Engineer: What is the target?

Analyst: A BrnT family toxin from Micromonosporaceae, or possibly one domain of it. The site is a stretch of beta sheet bordered by helices and loops. Every structure and binding effect here is inferred by computation rather than observed.

Engineer: The target sequence is MGNRFSFTDEALGNLEVYAVSPTEVWQALRATHRVIRHLGDDAMVVYATTRRGRRLAVLLAEADHSDNDWDILSARELSDSEAKRYDEAVGRWRTRGGG

The starting minibinder, 75 residues long, is MREYEDVRRRYERLLEIIEERPLSREEARRLFRLAVERAFEYAFDAEDDSGSPYEELAALVVRIALRLLRILERQ

Predicted structure:
């Protein structure tokens, strides 16, 4: 149970460049409504929304040498156009035919 | 498609080059950031298609990023 995540040192430096806090990344990874894109067997991107409404993409890779299941490689906010497509995609996945 | 095969081959060659020659930390960091950026772009374009060319390219650039990360973590 319990996917355990850790930041790499390089990822922490990159978060400052993208103006994303580690707290926001944790919010995204713990969000109830997450969209996951698997990149082969060993990596994935998690799309989720922070408590304040920022839509993030978080890149994860399977950990090799640690007690954690996943290393966080980077995270960034979606652009306005990406966010629009994300919102439409979320609607499709949660949509049933009419009400 | 020939275009996906050409792009894939370029990444495979880059991975070979990274494994064969020493990189400075500045070079490795720059390439790591570029690889991560491409991974985000390809992953987003893959959407719902499992096994799509974009998913395969994203996985490949993540392998490049991980190799570069390993270089950056060795002091």

Gain, loss or no change from the binder mutation Ala58Ile?

Analyst: A predicted loss. Both side chains rest against target Leu39 from the binder's third helix, so the extra bulk finds no new partner. Branched isoleucine may fit less comfortably, but the contacts don't settle the cause. The starting design remains the baseline.

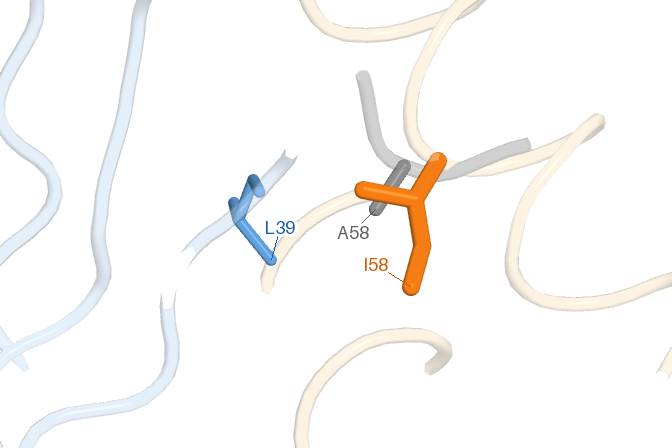
Ala58Ile beside target Leu39, with the old side chain gray, the new one orange and target residues blue. Dashes in these pictures mark polar contacts in a single prediction; some don't hold up in repeat predictions, and the text doesn't count them.

Engineer: Is Leu66Tyr a neutral change as far as binding goes?

Analyst: No, it's predicted to be beneficial. Leucine, on the third helix, lies against target Ala61 and Leu73. Tyrosine keeps those contacts, extends to target Asp64 and Asp71, and hydrogen-bonds to Asp71. A ring tipped with a hydroxyl probably suits this border between nonpolar and acidic surface. This variant becomes the baseline.

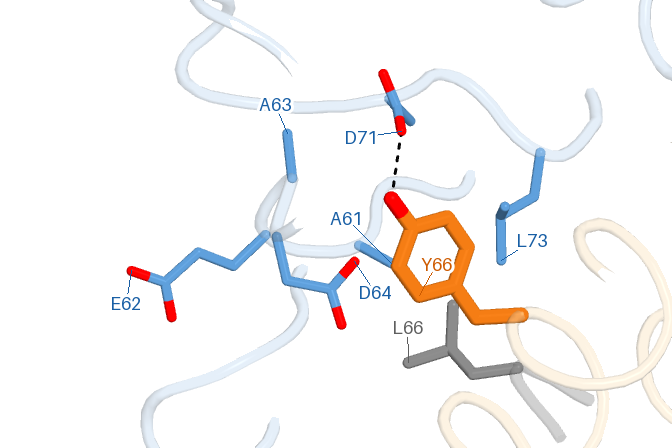
Leu66Tyr with target Ala61, Asp64, Asp71 and Leu73.

Engineer: How would Asp48Gly/Leu69Asn change the binder's engagement with the target?

Analyst: It leaves predicted engagement about the same. Loop residue 48 has no steady contact as aspartate and only grazes target Arg37 as glycine. Position 69 trades packing on target Glu10 for contact with target Thr8 and Leu73, including a hydrogen bond to Thr8. Binder Glu73 loses its own bond to that threonine, so the changes may cancel. The baseline stays.

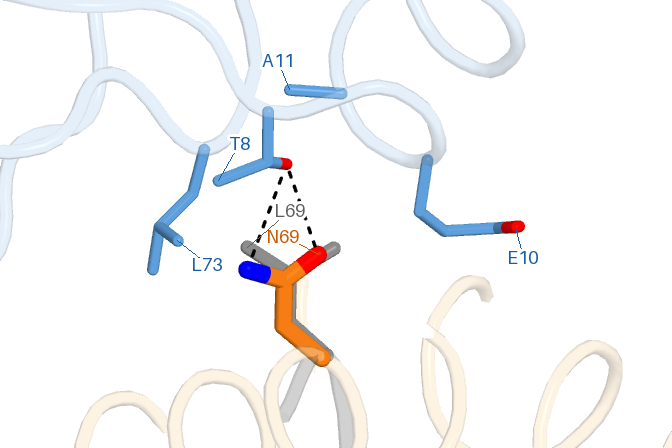
Leu69Asn with target Thr8, Glu10 and Leu73.

Engineer: If the binder carried Val36Ile, would its binding get stronger?

Analyst: No, predicted binding stays about the same. Valine, on the second helix, already meets target Leu59 and Ser74. Isoleucine also reaches target Tyr18 and Leu73, but touching more residues brings no clear benefit, and valine stays.

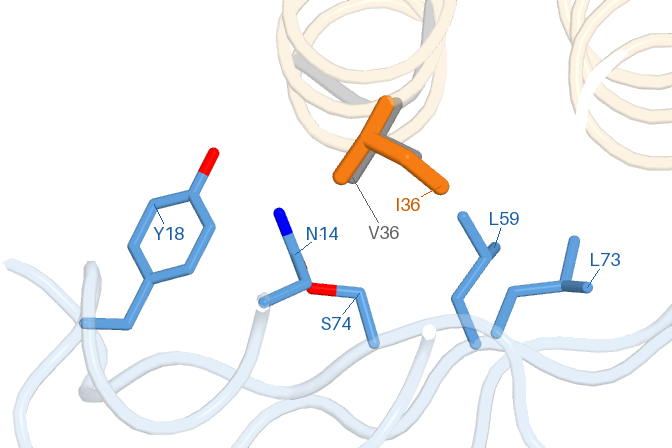
Val36Ile with target Tyr18, Leu59, Leu73 and Ser74.

Engineer: Gain, loss or no change from Asp48Glu?

Analyst: No change is predicted. Neither acid holds a steady target contact from this loop, so lengthening it apparently offers little. The mutation isn't carried forward.

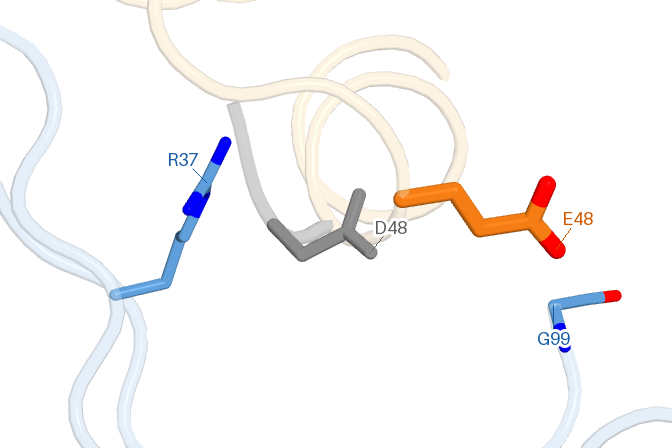
Asp48Glu with target Arg37 and Gly99.

Engineer: Is Glu47Lys/Leu72Ala neutral for binding?

Analyst: Yes, roughly neutral in the predictions. Glu47, ending the second helix, only brushes target Arg37 and Arg85 in this baseline, and lysine just skims Arg37. Such light contact may explain why reversing the charge is tolerated. On the third helix, Ala72 still meets target Glu10, as leucine does. Neither mutation is kept.

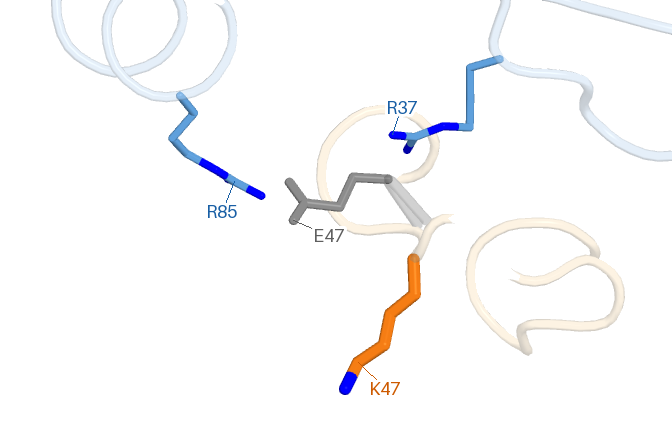
Glu47Lys with target Arg37 and Arg85.

Engineer: How would Glu73Tyr change engagement?

Analyst: It weakens predicted engagement. Near the binder's C-terminus, glutamate hydrogen-bonds to target Thr8 and the backbone of target Glu10. Tyrosine gives up those bonds and leans on target Asp9 instead. This spot, where a target helix begins, probably favors a carboxylate that can accept hydrogen bonds. The baseline holds.

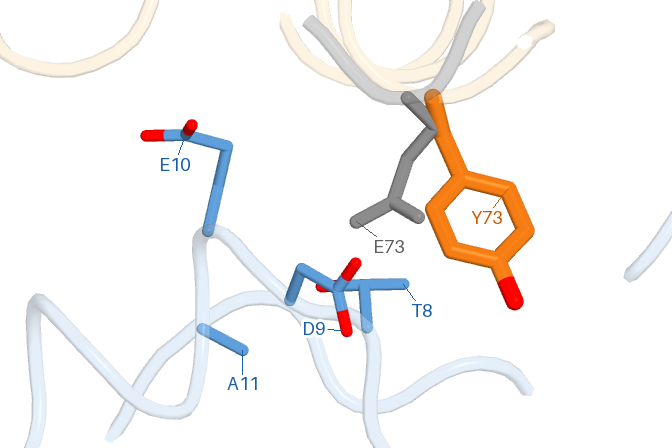
Glu73Tyr with target Thr8, Asp9 and Glu10.

Engineer: With Glu47Ser, would binding get stronger?

Analyst: No, it's expected to stay about the same. Glutamate's glancing contacts with target Arg37 and Arg85 give way to a backbone hydrogen bond with Arg37. Together with the lysine variant, this suggests the side chain matters little here. Glu47 stays.

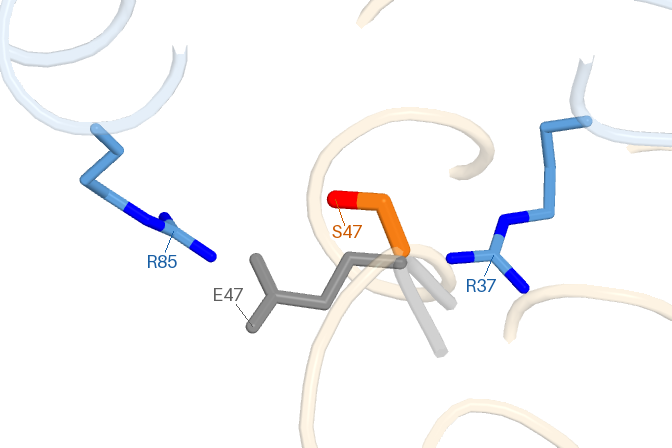
Glu47Ser with target Arg37 and Arg85.

Engineer: Gain, loss or no change from Phe44Ala/Glu73Asp?

Analyst: A predicted gain. On the second helix, Phe44 lies against target Tyr47, Glu82 and Arg85, while alanine retains only Glu82. Asp73 preserves the hydrogen bonds to target Thr8 and the Glu10 backbone with a shorter side chain. Elsewhere, binder Arg63 gains a salt bridge to target Asp42, and binder Leu69 meets target Ala11. The binder may settle better without the ring, or the shorter acid may hold its bonds more firmly, but neither mutation can be credited alone. Both enter the baseline.

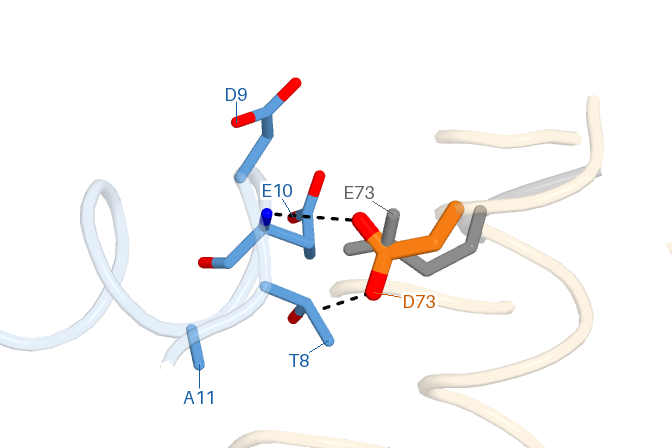
Glu73Asp with target Thr8, Asp9, Glu10 and Ala11.

Engineer: Is Arg33Gln a neutral change?

Analyst: Yes, it's predicted to be neutral. Arginine, on the second helix, rests on target Val17, whereas glutamine only grazes target Asn14 and Val17. That packing seems to contribute little. The baseline keeps arginine.

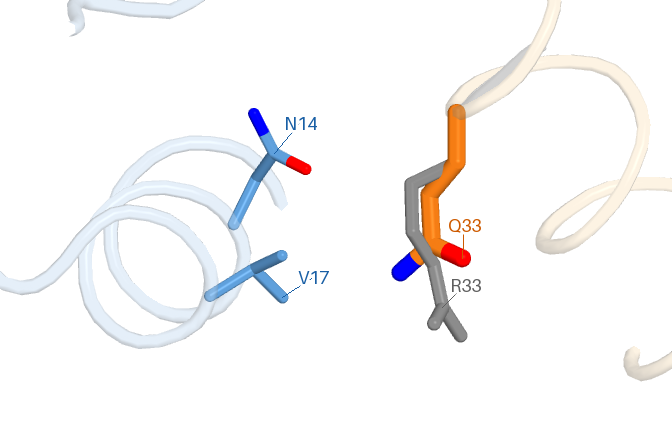
Arg33Gln with target Asn14 and Val17.

Engineer: How would Glu37Asp/Phe40Tyr change engagement?

Analyst: Modelled engagement is essentially unchanged. Both sit on the second helix. Position 37 goes from brushing target Tyr18 to hydrogen-bonding with it. Phe40 lies across target Ala57, Leu59, Ser74, Ala75 and Arg76. Tyrosine keeps most of that packing and adds hydrogen bonds to Ser74 and the backbone of Ser74 and Ala75. Polar groups must shed water to pair up, which may offset the new bonds. The pair isn't adopted.

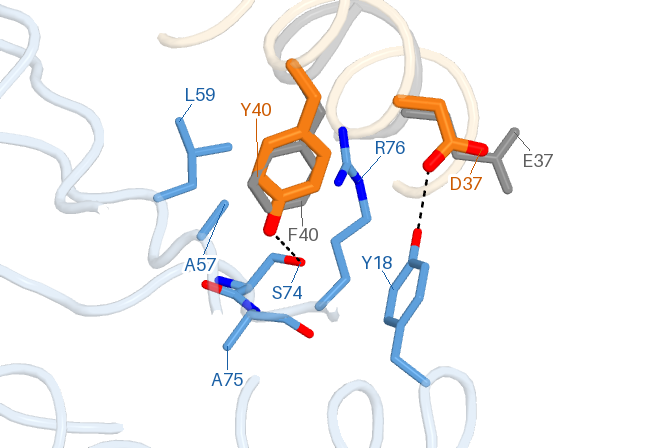
Glu37Asp/Phe40Tyr with target Tyr18, Leu59, Ser74 and Ala75.

Engineer: If the binder carried Phe40Ala/Val62Ala, would it bind more strongly?

Analyst: No, predicted binding weakens sharply. Ala40 loses the ring's broad contact with the sheet and hardly reaches target Arg76 and Glu82. Val62, on the third helix, sits against target Ala43 and Leu59, which alanine only skims. Binder Asp73 also loses its hydrogen bonds. Hollowing out the nonpolar center is the likely cause, though each mutation's share is unknown. The baseline stands.

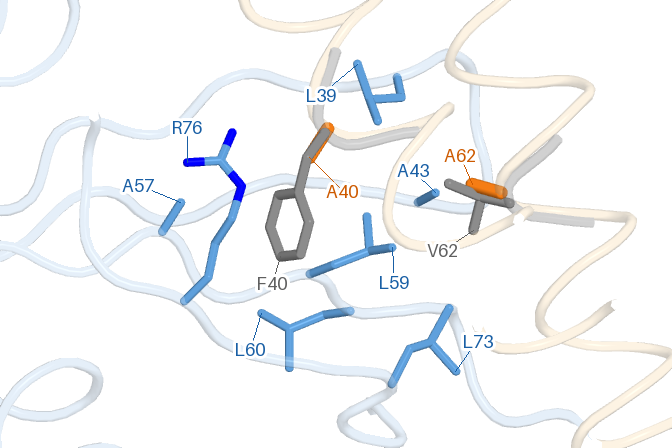
Phe40Ala/Val62Ala with target Ala43, Ala57, Leu59 and Arg76.

Engineer: Gain, loss or no change from Phe32Arg/Asp49Pro?

Analyst: A computed loss. Phe32, on the second helix, covers target Asn14 and Leu73. Arginine instead forms a salt bridge with target Glu10 and hydrogen-bonds to the backbone of Glu10 and Leu73, while binder Leu69 loses contact with target Glu10 and Ala11. Loop position 49 has no steady contact either way. The polar bonds may not repay the lost packing, or proline may strain the loop. Neither mutation is kept.

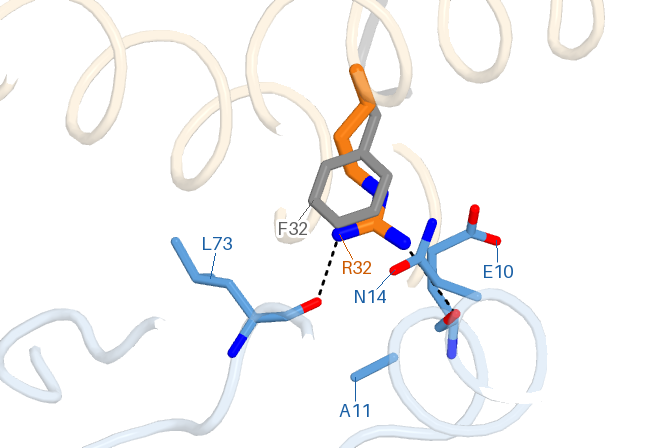
Phe32Arg with target Glu10, Ala11, Asn14 and Leu73.

Engineer: Is Arg70Tyr/Asp73Leu neutral as far as binding goes?

Analyst: No, it's predicted to be detrimental. On the third helix, Tyr70 keeps arginine's contact with target His65 but loses the salt bridge to target Asp64. Binder Leu73 still touches target Thr8, but its side chain cannot make aspartate's hydrogen bonds. This agrees with Glu73Tyr, although either mutation could be responsible here. The baseline is unchanged.

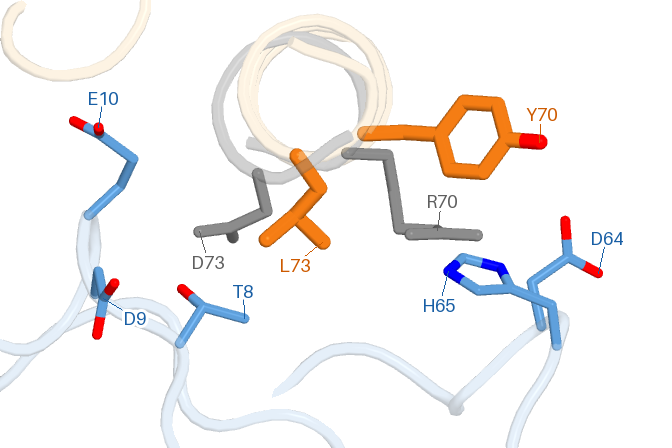
Arg70Tyr/Asp73Leu with target Thr8, Glu10, Asp64 and His65.

Engineer: How would Ala46Met change engagement?

Analyst: It leaves predicted engagement about where it is. Late in the second helix, alanine makes a backbone hydrogen bond to target Arg37. Methionine instead lies against target Arg37 and Leu39, while binder Ala43 and Ala59 lose touch with Leu39. It appears to redistribute packing more than add to it, and alanine stays.

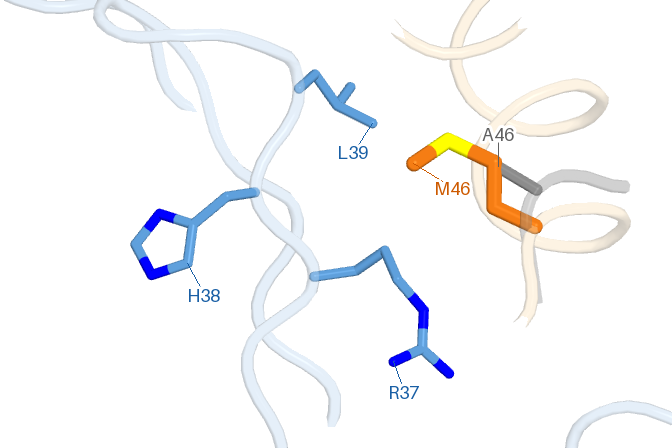
Ala46Met with target Arg37, His38 and Leu39.

Engineer: Would Arg29Tyr/Ala39Met make binding stronger?

Analyst: No, it's predicted to be much weaker. Both are on the second helix. Tyr29 touches target Glu10 without arginine's salt bridge, and binder Arg25 loses its bridge to Glu10 too. Ala39 sits against target Leu59, and methionine adds contact with target Leu39, which binder Ala59 no longer touches. Lost charge pairing, crowding at the center, or both could explain the drop. The pair is dropped.

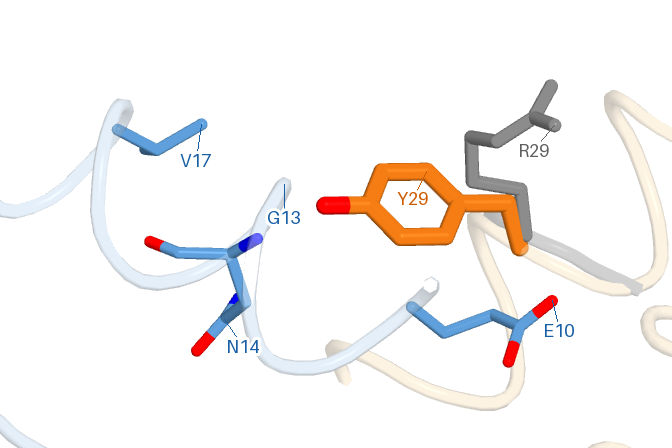
Arg29Tyr with target Glu10, Asn14 and Val17.

Engineer: Which design comes out best overall?

Analyst: The one carrying Phe44Ala/Leu66Tyr/Glu73Asp. It is predicted to bind better than the start, with a confidently modelled interface.

Its sequence is MREYEDVRRRYERLLEIIEERPLSREEARRLFRLAVERAFEYAADAEDDSGSPYEELAALVVRIAYRLLRILDRQ

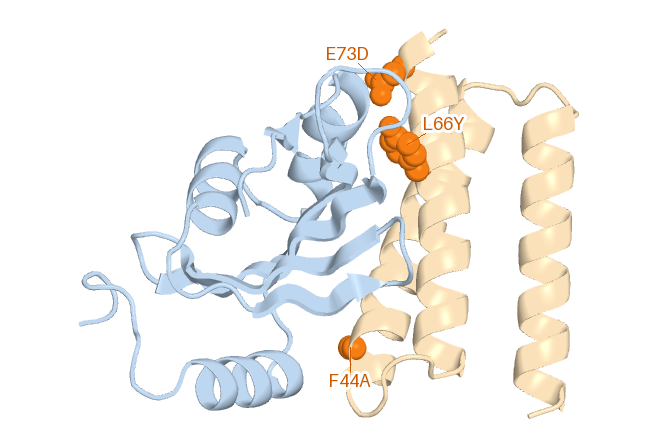
The final complex, with the target pale blue, the binder pale orange and the side chains that differ from the start as orange spheres.

Engineer: So what does this target want from a binder?

Analyst: The predictions favor a nonpolar center around target Leu59, with an aromatic ring at binder position 40 and aliphatic side chains at 36 and 62. Small residues at binder 39 and 58 appear to fit, and Phe32 is worth keeping against target Leu73.

Around that center, they favor binder Tyr66 reaching target Asp71, and an acid at binder 73 bonding to target Thr8 and the Glu10 backbone. The best design pairs aspartate there with alanine at 44. It also has binder Arg25 and Arg29 facing target Glu10, Arg63 facing target Asp42, and Arg70 facing target Asp64, though none of these arginines is varied alone. Binder positions 33 and 46 to 48 tolerate the substitutions tried.

The predictions argue against shrinking binder 40 and 62 together, putting isoleucine at 58, or replacing the acid at 73 with a bulky uncharged residue. The paired variants also counsel caution about removing Arg29 or Arg70, or enlarging Ala39. Extra contacts alone are no promise of better predicted binding.